# Reading the interface between a minibinder and an SHSP domain protein

The starting design is a 63-residue minibinder that lays its N-terminal loop and first strand against its target, an SHSP domain-containing protein from Halobacteria.

Target sequence: MDSIREIGESVGNSVVERVGRAMSRAQERTPLPVDLLESEDAYLAVFDAPGARTTDVQVQYNDGAVEVRIDRFRGFHEGFEMRYPGRGLSLDGRVELPDDARVDAEAATATLQDNGTLHVRVPKRETTGEEIEVDDADGEETEG

Starting design: GPPPLIAVQSEEGYVVNLYDDYGGLFRVQFDKKGNEISLESNYPPEVAERLRRRAYEIIRQLQ

A model of the two together, with the target as the first chain:
């Protein structure tokens, strides 16, 4: 008697949990939102990085794009039981820089902000310093 | 060449992560002064040491 009711309740809870996992997977298939900004000196990619710690975040510059991967964790909540696991845990984001971008990818930096955004700054490559010095420092006197 | 690793920083310090598609993991954490706090990896020791050296180079450039 009680076992039939418990089976029915378990099946109902299982359905709610499966819907949650489907929502989690749907989020994991959706790229992280990102803005790409540009200044004279750099590109700035601003990704949503909700619920991520620095240990959860991988950032790479690959093939002209900033790529972000977040592998976040559900926290343990003592005294609570999971009913609807709707948060995606493995999230990805990507933004391509303009085709003509010339960057110093090894100087790129990433900062995880308190508000849950990830700022990835990719400096532009400088015009060679030798050319700048020739104009001013060498004093090759093309001017009168 | 391989894509550059980018350190992720916050007010608490720096982290360099590498996750691969085959379950490989490398993670090293530094405090803001550049001291290593932790190292976690399931790569072979030789690979993990190369990644750790690369992480130190990255952090030194950010100092």
């Amino acid at each position: 008697m009680d076992s039939i009711r418990e089976i029915g309740e378990s099946v109902g809870n299982s359905v709610v949990e499966r819907v949650g996992r489907a929502m989690s997977r749907a989020q994991e298939r959706t790229p992280l939102p990102v803005d790409l900004l540009e200044s004279e000196d750099a590109y700035l990619a601003v990704f949503d990085a909700p619920g991520a710690r620095t240990t959860d975040v991988q950032v790479q510059y690959n093939d002209g794009a900033v790529e972000v991967r977040i592998d976040r964790f559900r926290g343990f909540h003592e005294g609570f039981e999971m009913r609807y696991p709707g948060r995606g845990l493995s999230l990805d984001g990507r933004v391509e820089l303009p085709d003509d971008a010339r960057v110093d990818a090894e100087a790129a930096t990433a900062t995880l902000q308190d508000n849950g955004t990830l700022h990835v700054r990719v400096p532009k490559r400088e015009t060679t310093g030798e050319e700048i010095e020739v104009d001013d420092a060498d004093g090759e006197e093309t001017e009168g | 060449g391989p894509p550059p690793l980018i350190a992720v920083q916050s007010e608490e310090g720096y982290v360099v992560n590498l996750y691969d598609d085959y379950g490989g993991l490398f993670r090293v954490q530094f405090d803001k002064k550049g001291n290593e706090i932790s190292l976690e990896s399931n790569y072979p020791p030789e690979v993990a040491e190369r990644l750790r050296r690369r992480a130190y180079e990255i952090i030194r450039q950010l100092q």

In the binder's loop, Ile6 sits between two target segments, around Val59 and Thr109, while Val8 rests on target Thr54 and Val57. From the first strand, binder Asn17 and Tyr19 hydrogen-bond to the target stretch from Thr54 to Gln58. All structures and binding outcomes here are computed, not measured. Every replacement is made in the binder.

## 1. p.Leu5His and p.Arg27Thr

Do p.Leu5His and p.Arg27Thr make this a better binder?

Prediction: No, a far worse one. Loop residue Leu5 has no steady target contact, but Arg27, on the second strand, packs against target Thr55 and hydrogen-bonds to its backbone. The variant cannot be placed reliably. Losing the arginine may be responsible, though neither replacement is tested alone.

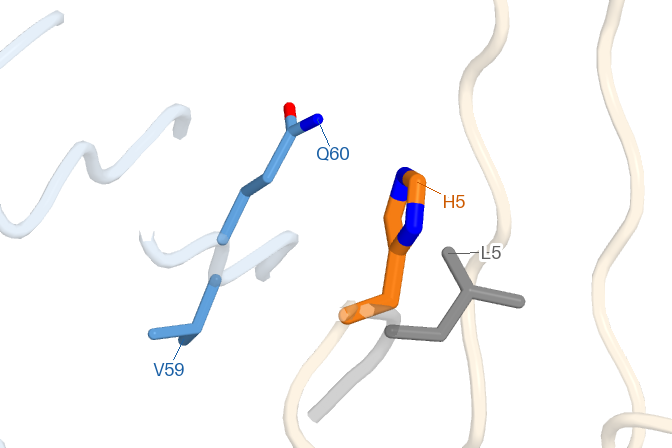
p.Leu5His near target Val59 and Gln60, with the old side chain gray, the new one orange and target residues blue. The close-ups each come from a single predicted structure, whose polar contacts are dashed; the text follows the consensus of the predictions, so the two can differ.

## 2. p.Val8Ile

Relative to the starting design, would p.Val8Ile be expected to raise or lower binding?

Prediction: Neither; binding likely stays about the same. The larger side chain keeps target Thr54 and Val57 and reaches Val59, while binder Asn17 stops packing against target Gln58. Valine stays.

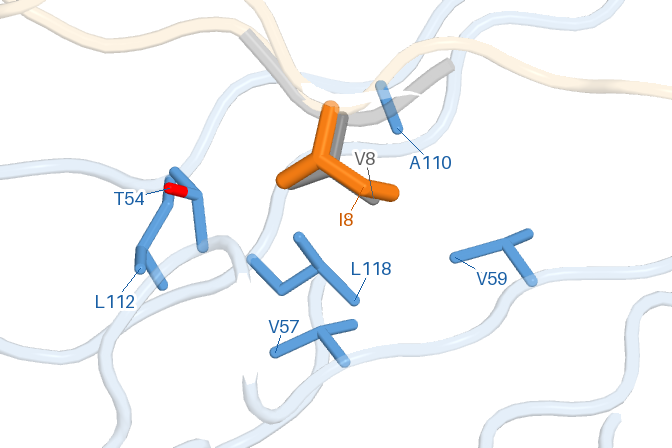
p.Val8Ile among target Thr54, Val57 and Val59.

## 3. p.Ala7Glu and p.Gln9Lys

What would you expect from applying p.Ala7Glu and p.Gln9Lys?

Prediction: Expect much weaker binding. Ala7 only grazes target Ala110, while Gln9 pairs its backbone with target Ala110 and Leu112 and rests on Thr111. With both loop positions charged, no dependable pose emerges, and either replacement could be at fault.

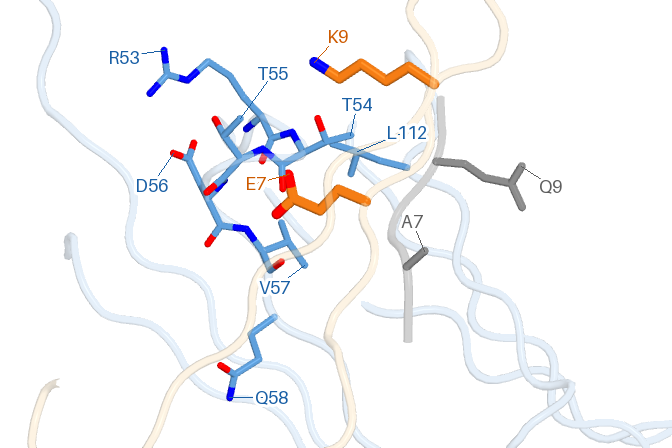
p.Ala7Glu and p.Gln9Lys, laid onto the earlier pose, with target Arg53 to Gln58 and Leu112.

## 4. p.Pro4His

Is the modelled effect of p.Pro4His on affinity enhancing, neutral or detrimental?

Prediction: Enhancing. Pro4 lies against target Ala105 and Glu106. Histidine keeps the Ala105 contact and adds a backbone hydrogen bond with target Tyr61. Proline lacks a backbone NH, so replacing it plausibly lets the loop pair with this target strand. This becomes the best design so far.

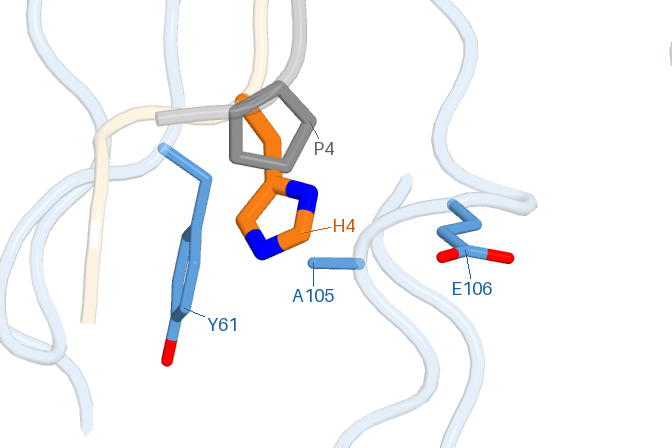
p.Pro4His beside target Tyr61, Ala105 and Glu106.

## 5. p.Ala7Met

What is the expected binding outcome of p.Ala7Met?

Prediction: Probably diminished binding. Where alanine brushes target Ala110, methionine forms a backbone hydrogen bond with it. That apparent gain does not explain the decline. Alanine stays.

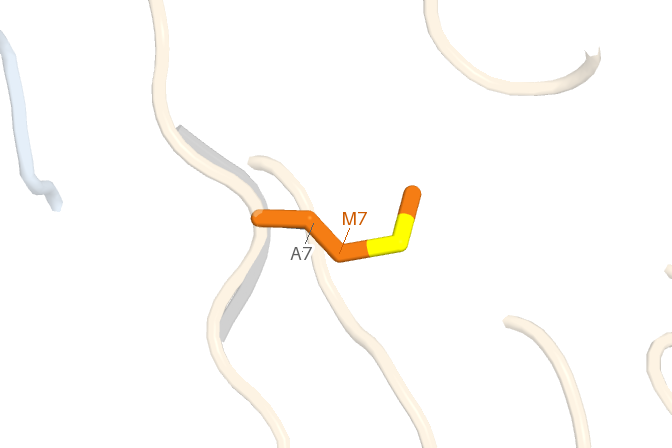
p.Ala7Met, with no target residue close enough to draw.

## 6. p.Val8Ile

With His4 present, is the p.Val8Ile variant predicted to bind more tightly than the best design so far?

Prediction: No; binding is weaker. Valine now already touches target Thr54, Val57 and Val59. Isoleucine adds target Leu118, but binder Asn17 loses its hydrogen bond to the backbone of target Thr55. The extra bulk may disturb Asn17, which also loses a contact in design 2.

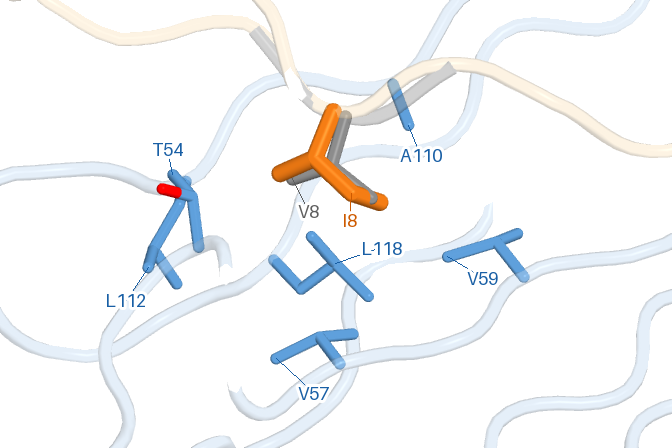
p.Val8Ile with target Thr54, Val57, Val59 and Leu118.

## 7. p.Ile6Phe and p.Leu18Ala

Do p.Ile6Phe and p.Leu18Ala improve the binder?

Prediction: No, they make it far worse. Phe6 reaches target Val120 but gives up isoleucine's backbone bond with Val59 and packing against Gln60. Binder Pro3 and His4 lose contacts too, suggesting that the ring displaces the loop. Ala18 drops a light touch on target Gln58 and may share the blame.

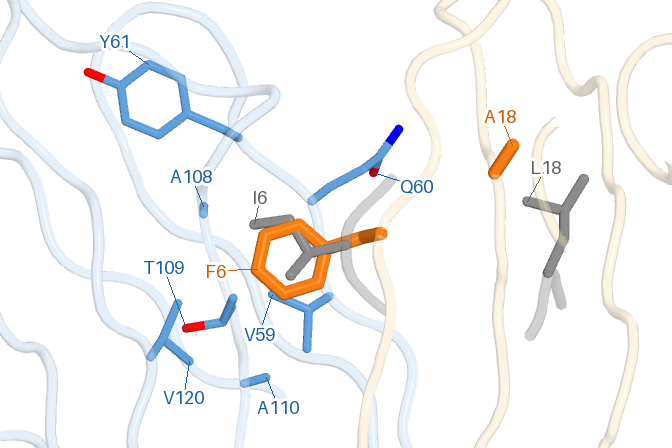
p.Ile6Phe and p.Leu18Ala with target Val59, Gln60, Ala110 and Val120.

## 8. p.Ala7Tyr

Relative to the best design so far, would p.Ala7Tyr be expected to raise or lower binding?

Prediction: Lower it sharply, most likely. Alanine scarcely meets target Ala110, yet with tyrosine the binder finds no convincing placement. This part of the loop may accommodate a large ring poorly.

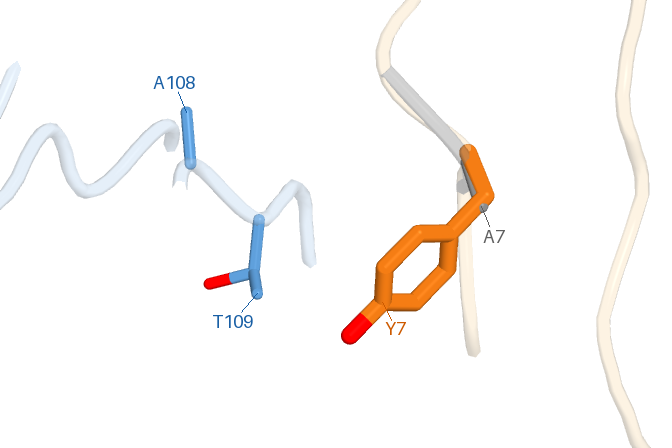
p.Ala7Tyr near target Ala108 and Thr109.

## 9. p.Ala7Ile and p.Leu18Phe

What would you expect if p.Ala7Ile and p.Leu18Phe were applied together?

Prediction: Expect far weaker binding. Ile7 turns a glancing contact with target Ala110 into a backbone bond, and binder Gln9 gains a hydrogen bond to target Thr111. Phe18 skims target Gln58, as leucine does, and also Gln60. These contacts leave the loss unexplained.

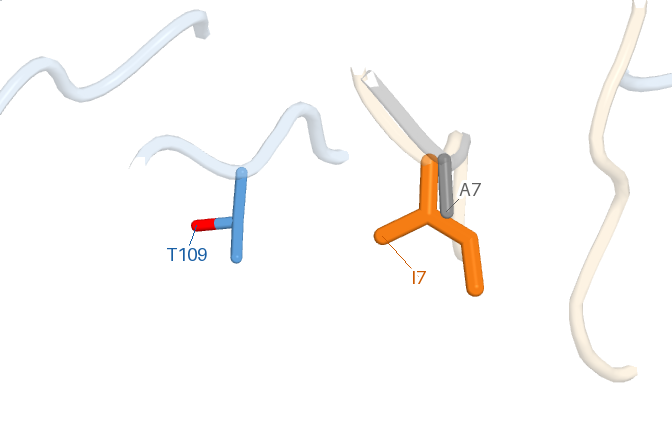
p.Ala7Ile near target Thr109.

## 10. p.Ser10His

How would you classify the computed effect of p.Ser10His on affinity: enhancing, neutral or detrimental?

Prediction: Detrimental. The loop serine lightly touches target Thr54 and Leu112. Histidine settles against Thr54, but binder Tyr19 loses its hydrogen bond to the backbone of target Thr55. Fitting the ring may shift the binder.

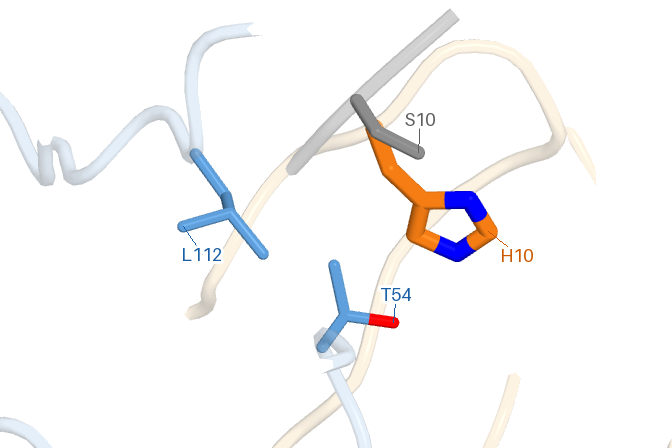
p.Ser10His beside target Thr54 and Leu112.

## 11. p.His4Phe

What binding outcome is expected from p.His4Phe?

Prediction: Probably unchanged binding. Phenylalanine keeps the backbone bond with target Tyr61 and the Ala105 contact, adding packing against Tyr61 and Glu106. The shared backbone bond seems to matter more than the ring's identity. Histidine stays.

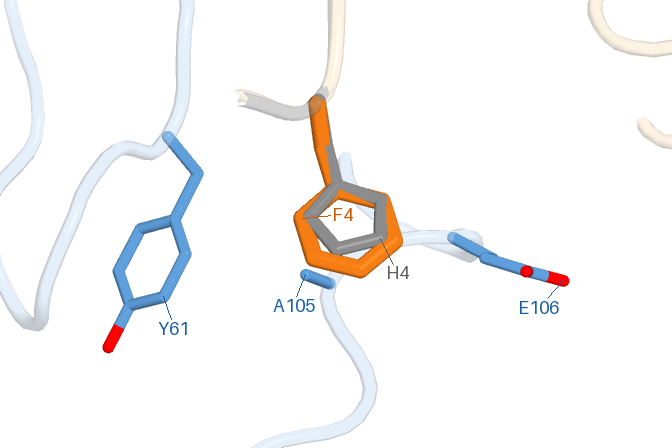
p.His4Phe with target Tyr61, Ala105 and Glu106.

## 12. p.Tyr19Leu

Is the p.Tyr19Leu variant predicted to bind more tightly than the best design so far?

Prediction: Yes, it binds more tightly. Leucine gives up tyrosine's hydrogen bond to the backbone of target Thr55, but keeps its own backbone's bond to Gln58 and the packing against Gln58 and Asp71. It also meets target Arg69, whose long aliphatic stem may suit a compact hydrophobic neighbor. Leu19 is carried forward with His4.

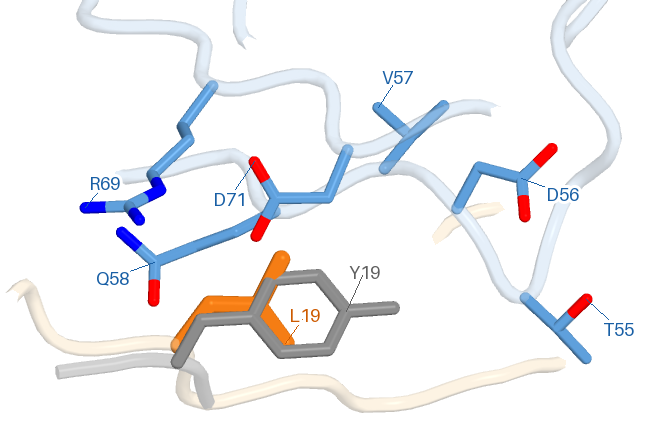
p.Tyr19Leu among target Thr55, Gln58, Arg69 and Asp71.

## 13. p.Pro3His and p.Ile6Ala

Do p.Pro3His and p.Ile6Ala make a better binder?

Prediction: No, a worse one. Pro3 rests on target Gln60 and Asn62, whereas His3 merely grazes Gln60 and Tyr61. Ala6 holds on to target Val59 but no longer reaches Gln60 or Ala108 to Ala110. Lost packing at either position probably outweighs the new contacts made by binder Gln9 and Leu62.

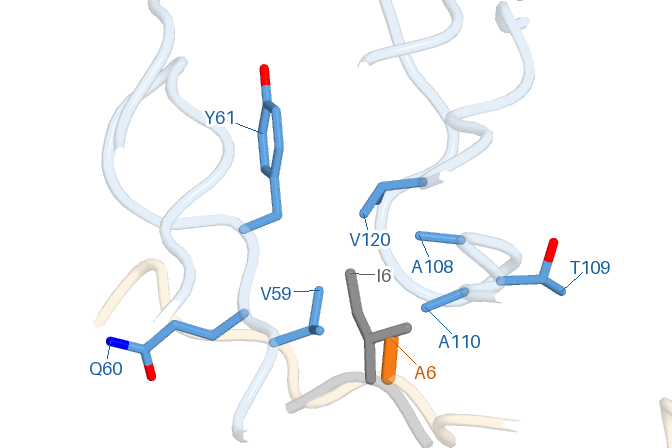
p.Ile6Ala with target Val59, Gln60 and Ala108 to Ala110.

## 14. p.Ala7Pro and p.Leu25Phe

Would p.Ala7Pro and p.Leu25Phe be expected to raise or lower binding?

Prediction: Raise it, most likely. Pro7 makes a backbone bond with target Ala110, which alanine only brushes. Met7 and Ile7 make that bond too, so any benefit of proline may come from stiffening the loop. Position 25, on the second strand, has no steady target contact before or after.

Among other shifts, binder Ile6 trades target Ala110 for Tyr61, and binder Val8 trades target Val57 and Val59 for Ala110. Neither replacement can take sole credit, and both are carried forward.

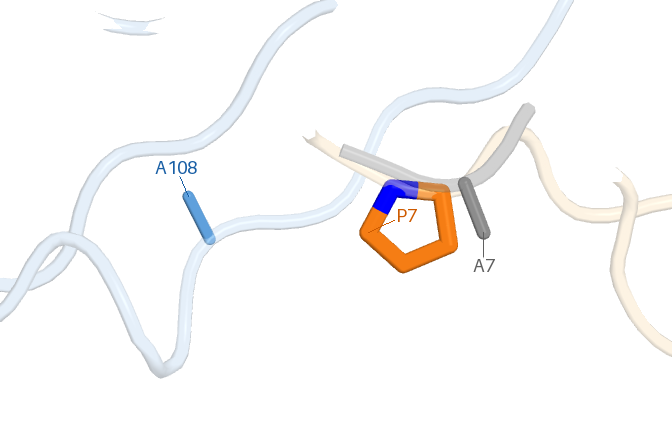
p.Ala7Pro near target Ala108.

## 15. p.Asn17Phe

What would you expect from applying p.Asn17Phe?

Prediction: Expect much weaker binding. Asparagine's amide hydrogen-bonds to the backbone of target Thr54, Thr55 and Val57. Phenylalanine lies against Asp56, Val57 and Gln58 but cannot supply those bonds, probably leaving polar backbone groups without partners.

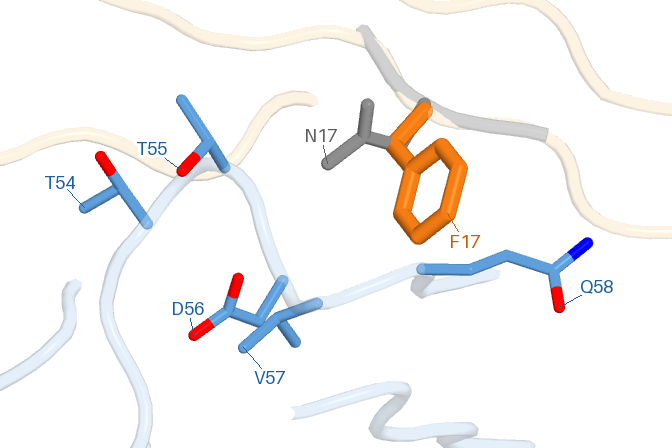
p.Asn17Phe along target Thr54 to Gln58.

## 16. p.Ile6Leu

Is the modelled effect of p.Ile6Leu on affinity enhancing, neutral or detrimental?

Prediction: Detrimental. Leucine keeps the backbone bond with target Val59 and all the same packing partners, so its own contacts offer no explanation. Binder Pro3, Val8 and Leu62 lose contacts while Leu5 and Gln9 gain some, hinting that the different branching reseats the binder.

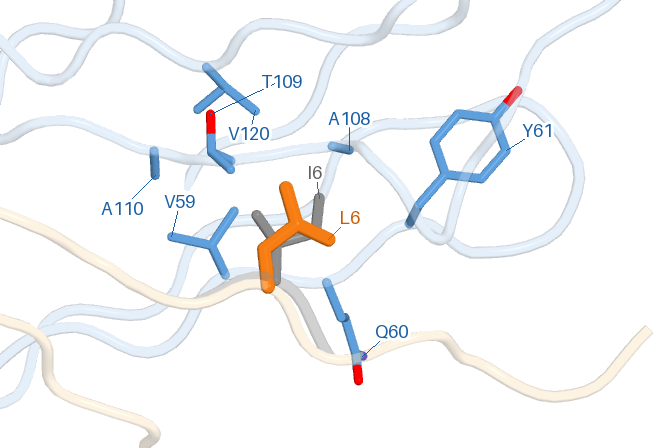
p.Ile6Leu with target Val59 to Tyr61, Ala108 and Thr109.

## 17. p.His4Ile and p.Pro7Leu

What is the expected binding outcome of p.His4Ile with p.Pro7Leu?

Prediction: Probably greatly diminished binding. His4 and Pro7 pair their backbones with target Tyr61 and Ala110, respectively, and without them the binder's position is uncertain. Earlier results with larger residues at position 7 cast suspicion on leucine, though isoleucine may contribute.

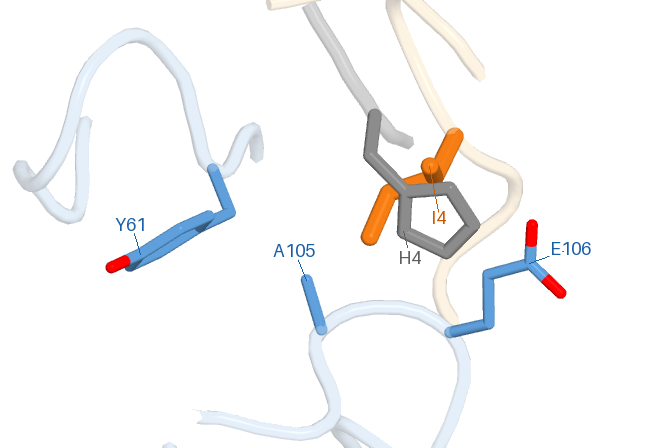
p.His4Ile near target Tyr61, Ala105 and Glu106.

## 18. p.His4Leu

Is the p.His4Leu variant predicted to bind more tightly than the best design so far?

Prediction: No, binding is essentially unchanged. Leucine loses histidine's hydrogen bond to the backbone of target Ala105, yet keeps the Tyr61 backbone pairing and the packing against Ala105 and Glu106. A ring appears unnecessary here. Histidine stays.

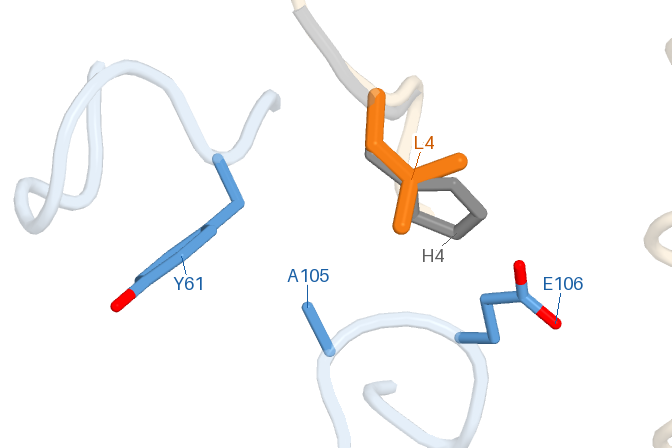
p.His4Leu beside target Tyr61, Ala105 and Glu106.

## 19. p.Leu18His

Does p.Leu18His make this a better binder?

Prediction: No, it is about the same. Histidine turns a faint contact with target Gln58 into a hydrogen bond, and binder Leu5 also comes to rest on Gln58. The new bond may only repay the cost of displacing water. Leucine stays.

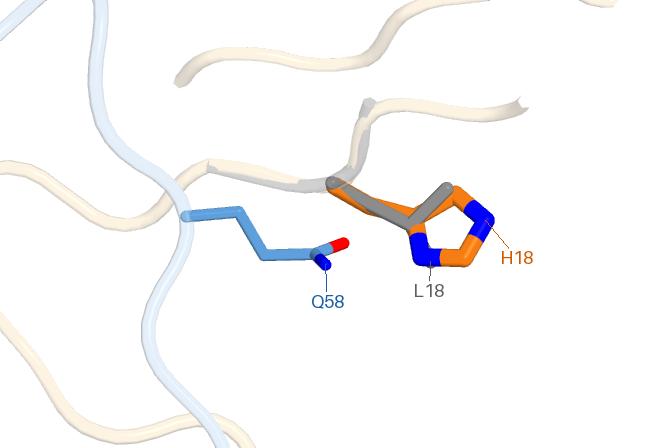
p.Leu18His beside target Gln58.

## The final design and what the target wants

The overall best is design 14, carrying p.Pro4His, p.Ala7Pro, p.Tyr19Leu and p.Leu25Phe. It is predicted to bind far better than the start, and its interface is modelled with confidence.

Final design: GPPHLIPVQSEEGYVVNLLDDYGGFFRVQFDKKGNEISLESNYPPEVAERLRRRAYEIIRQLQ

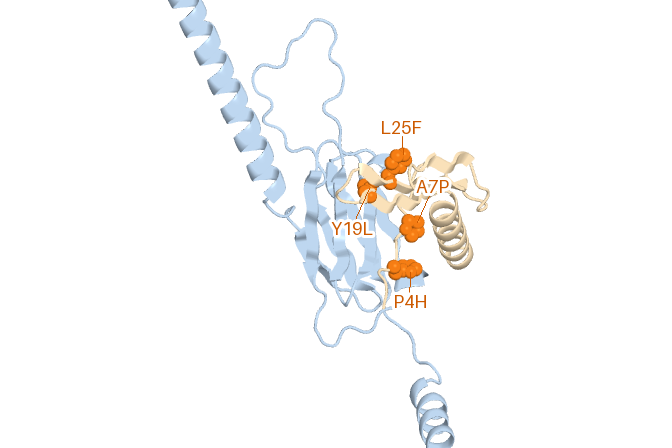
The whole final complex, with the target pale blue, the binder pale orange and side chains that differ from the start as orange spheres.

The predictions favor a binder loop that pairs its backbone with target Val59, Tyr61 and Ala110. At binder position 4, histidine, phenylalanine and leucine serve about equally, probably because each offers the backbone NH that proline lacks. Position 6 favors isoleucine's hydrophobic shape over leucine, position 8 does best with compact valine, and position 10 prefers serine to histidine. Position 7 does well with alanine, and better with proline when Phe25 accompanies it.

On the binder's first strand, the predictions favor Asn17's small amide against the target backbone and an aliphatic Leu19 against target Gln58, Arg69 and Asp71. Binder Arg27 holds target Thr55 and binder Asp21 forms a salt bridge with target Arg69, though neither contribution is isolated.

They argue against proline at position 4, large side chains at position 7, and a hydrophobic ring in place of Asn17. They also discourage adding bulk simply to gain contacts, especially where it costs existing hydrogen bonds to the target's backbone.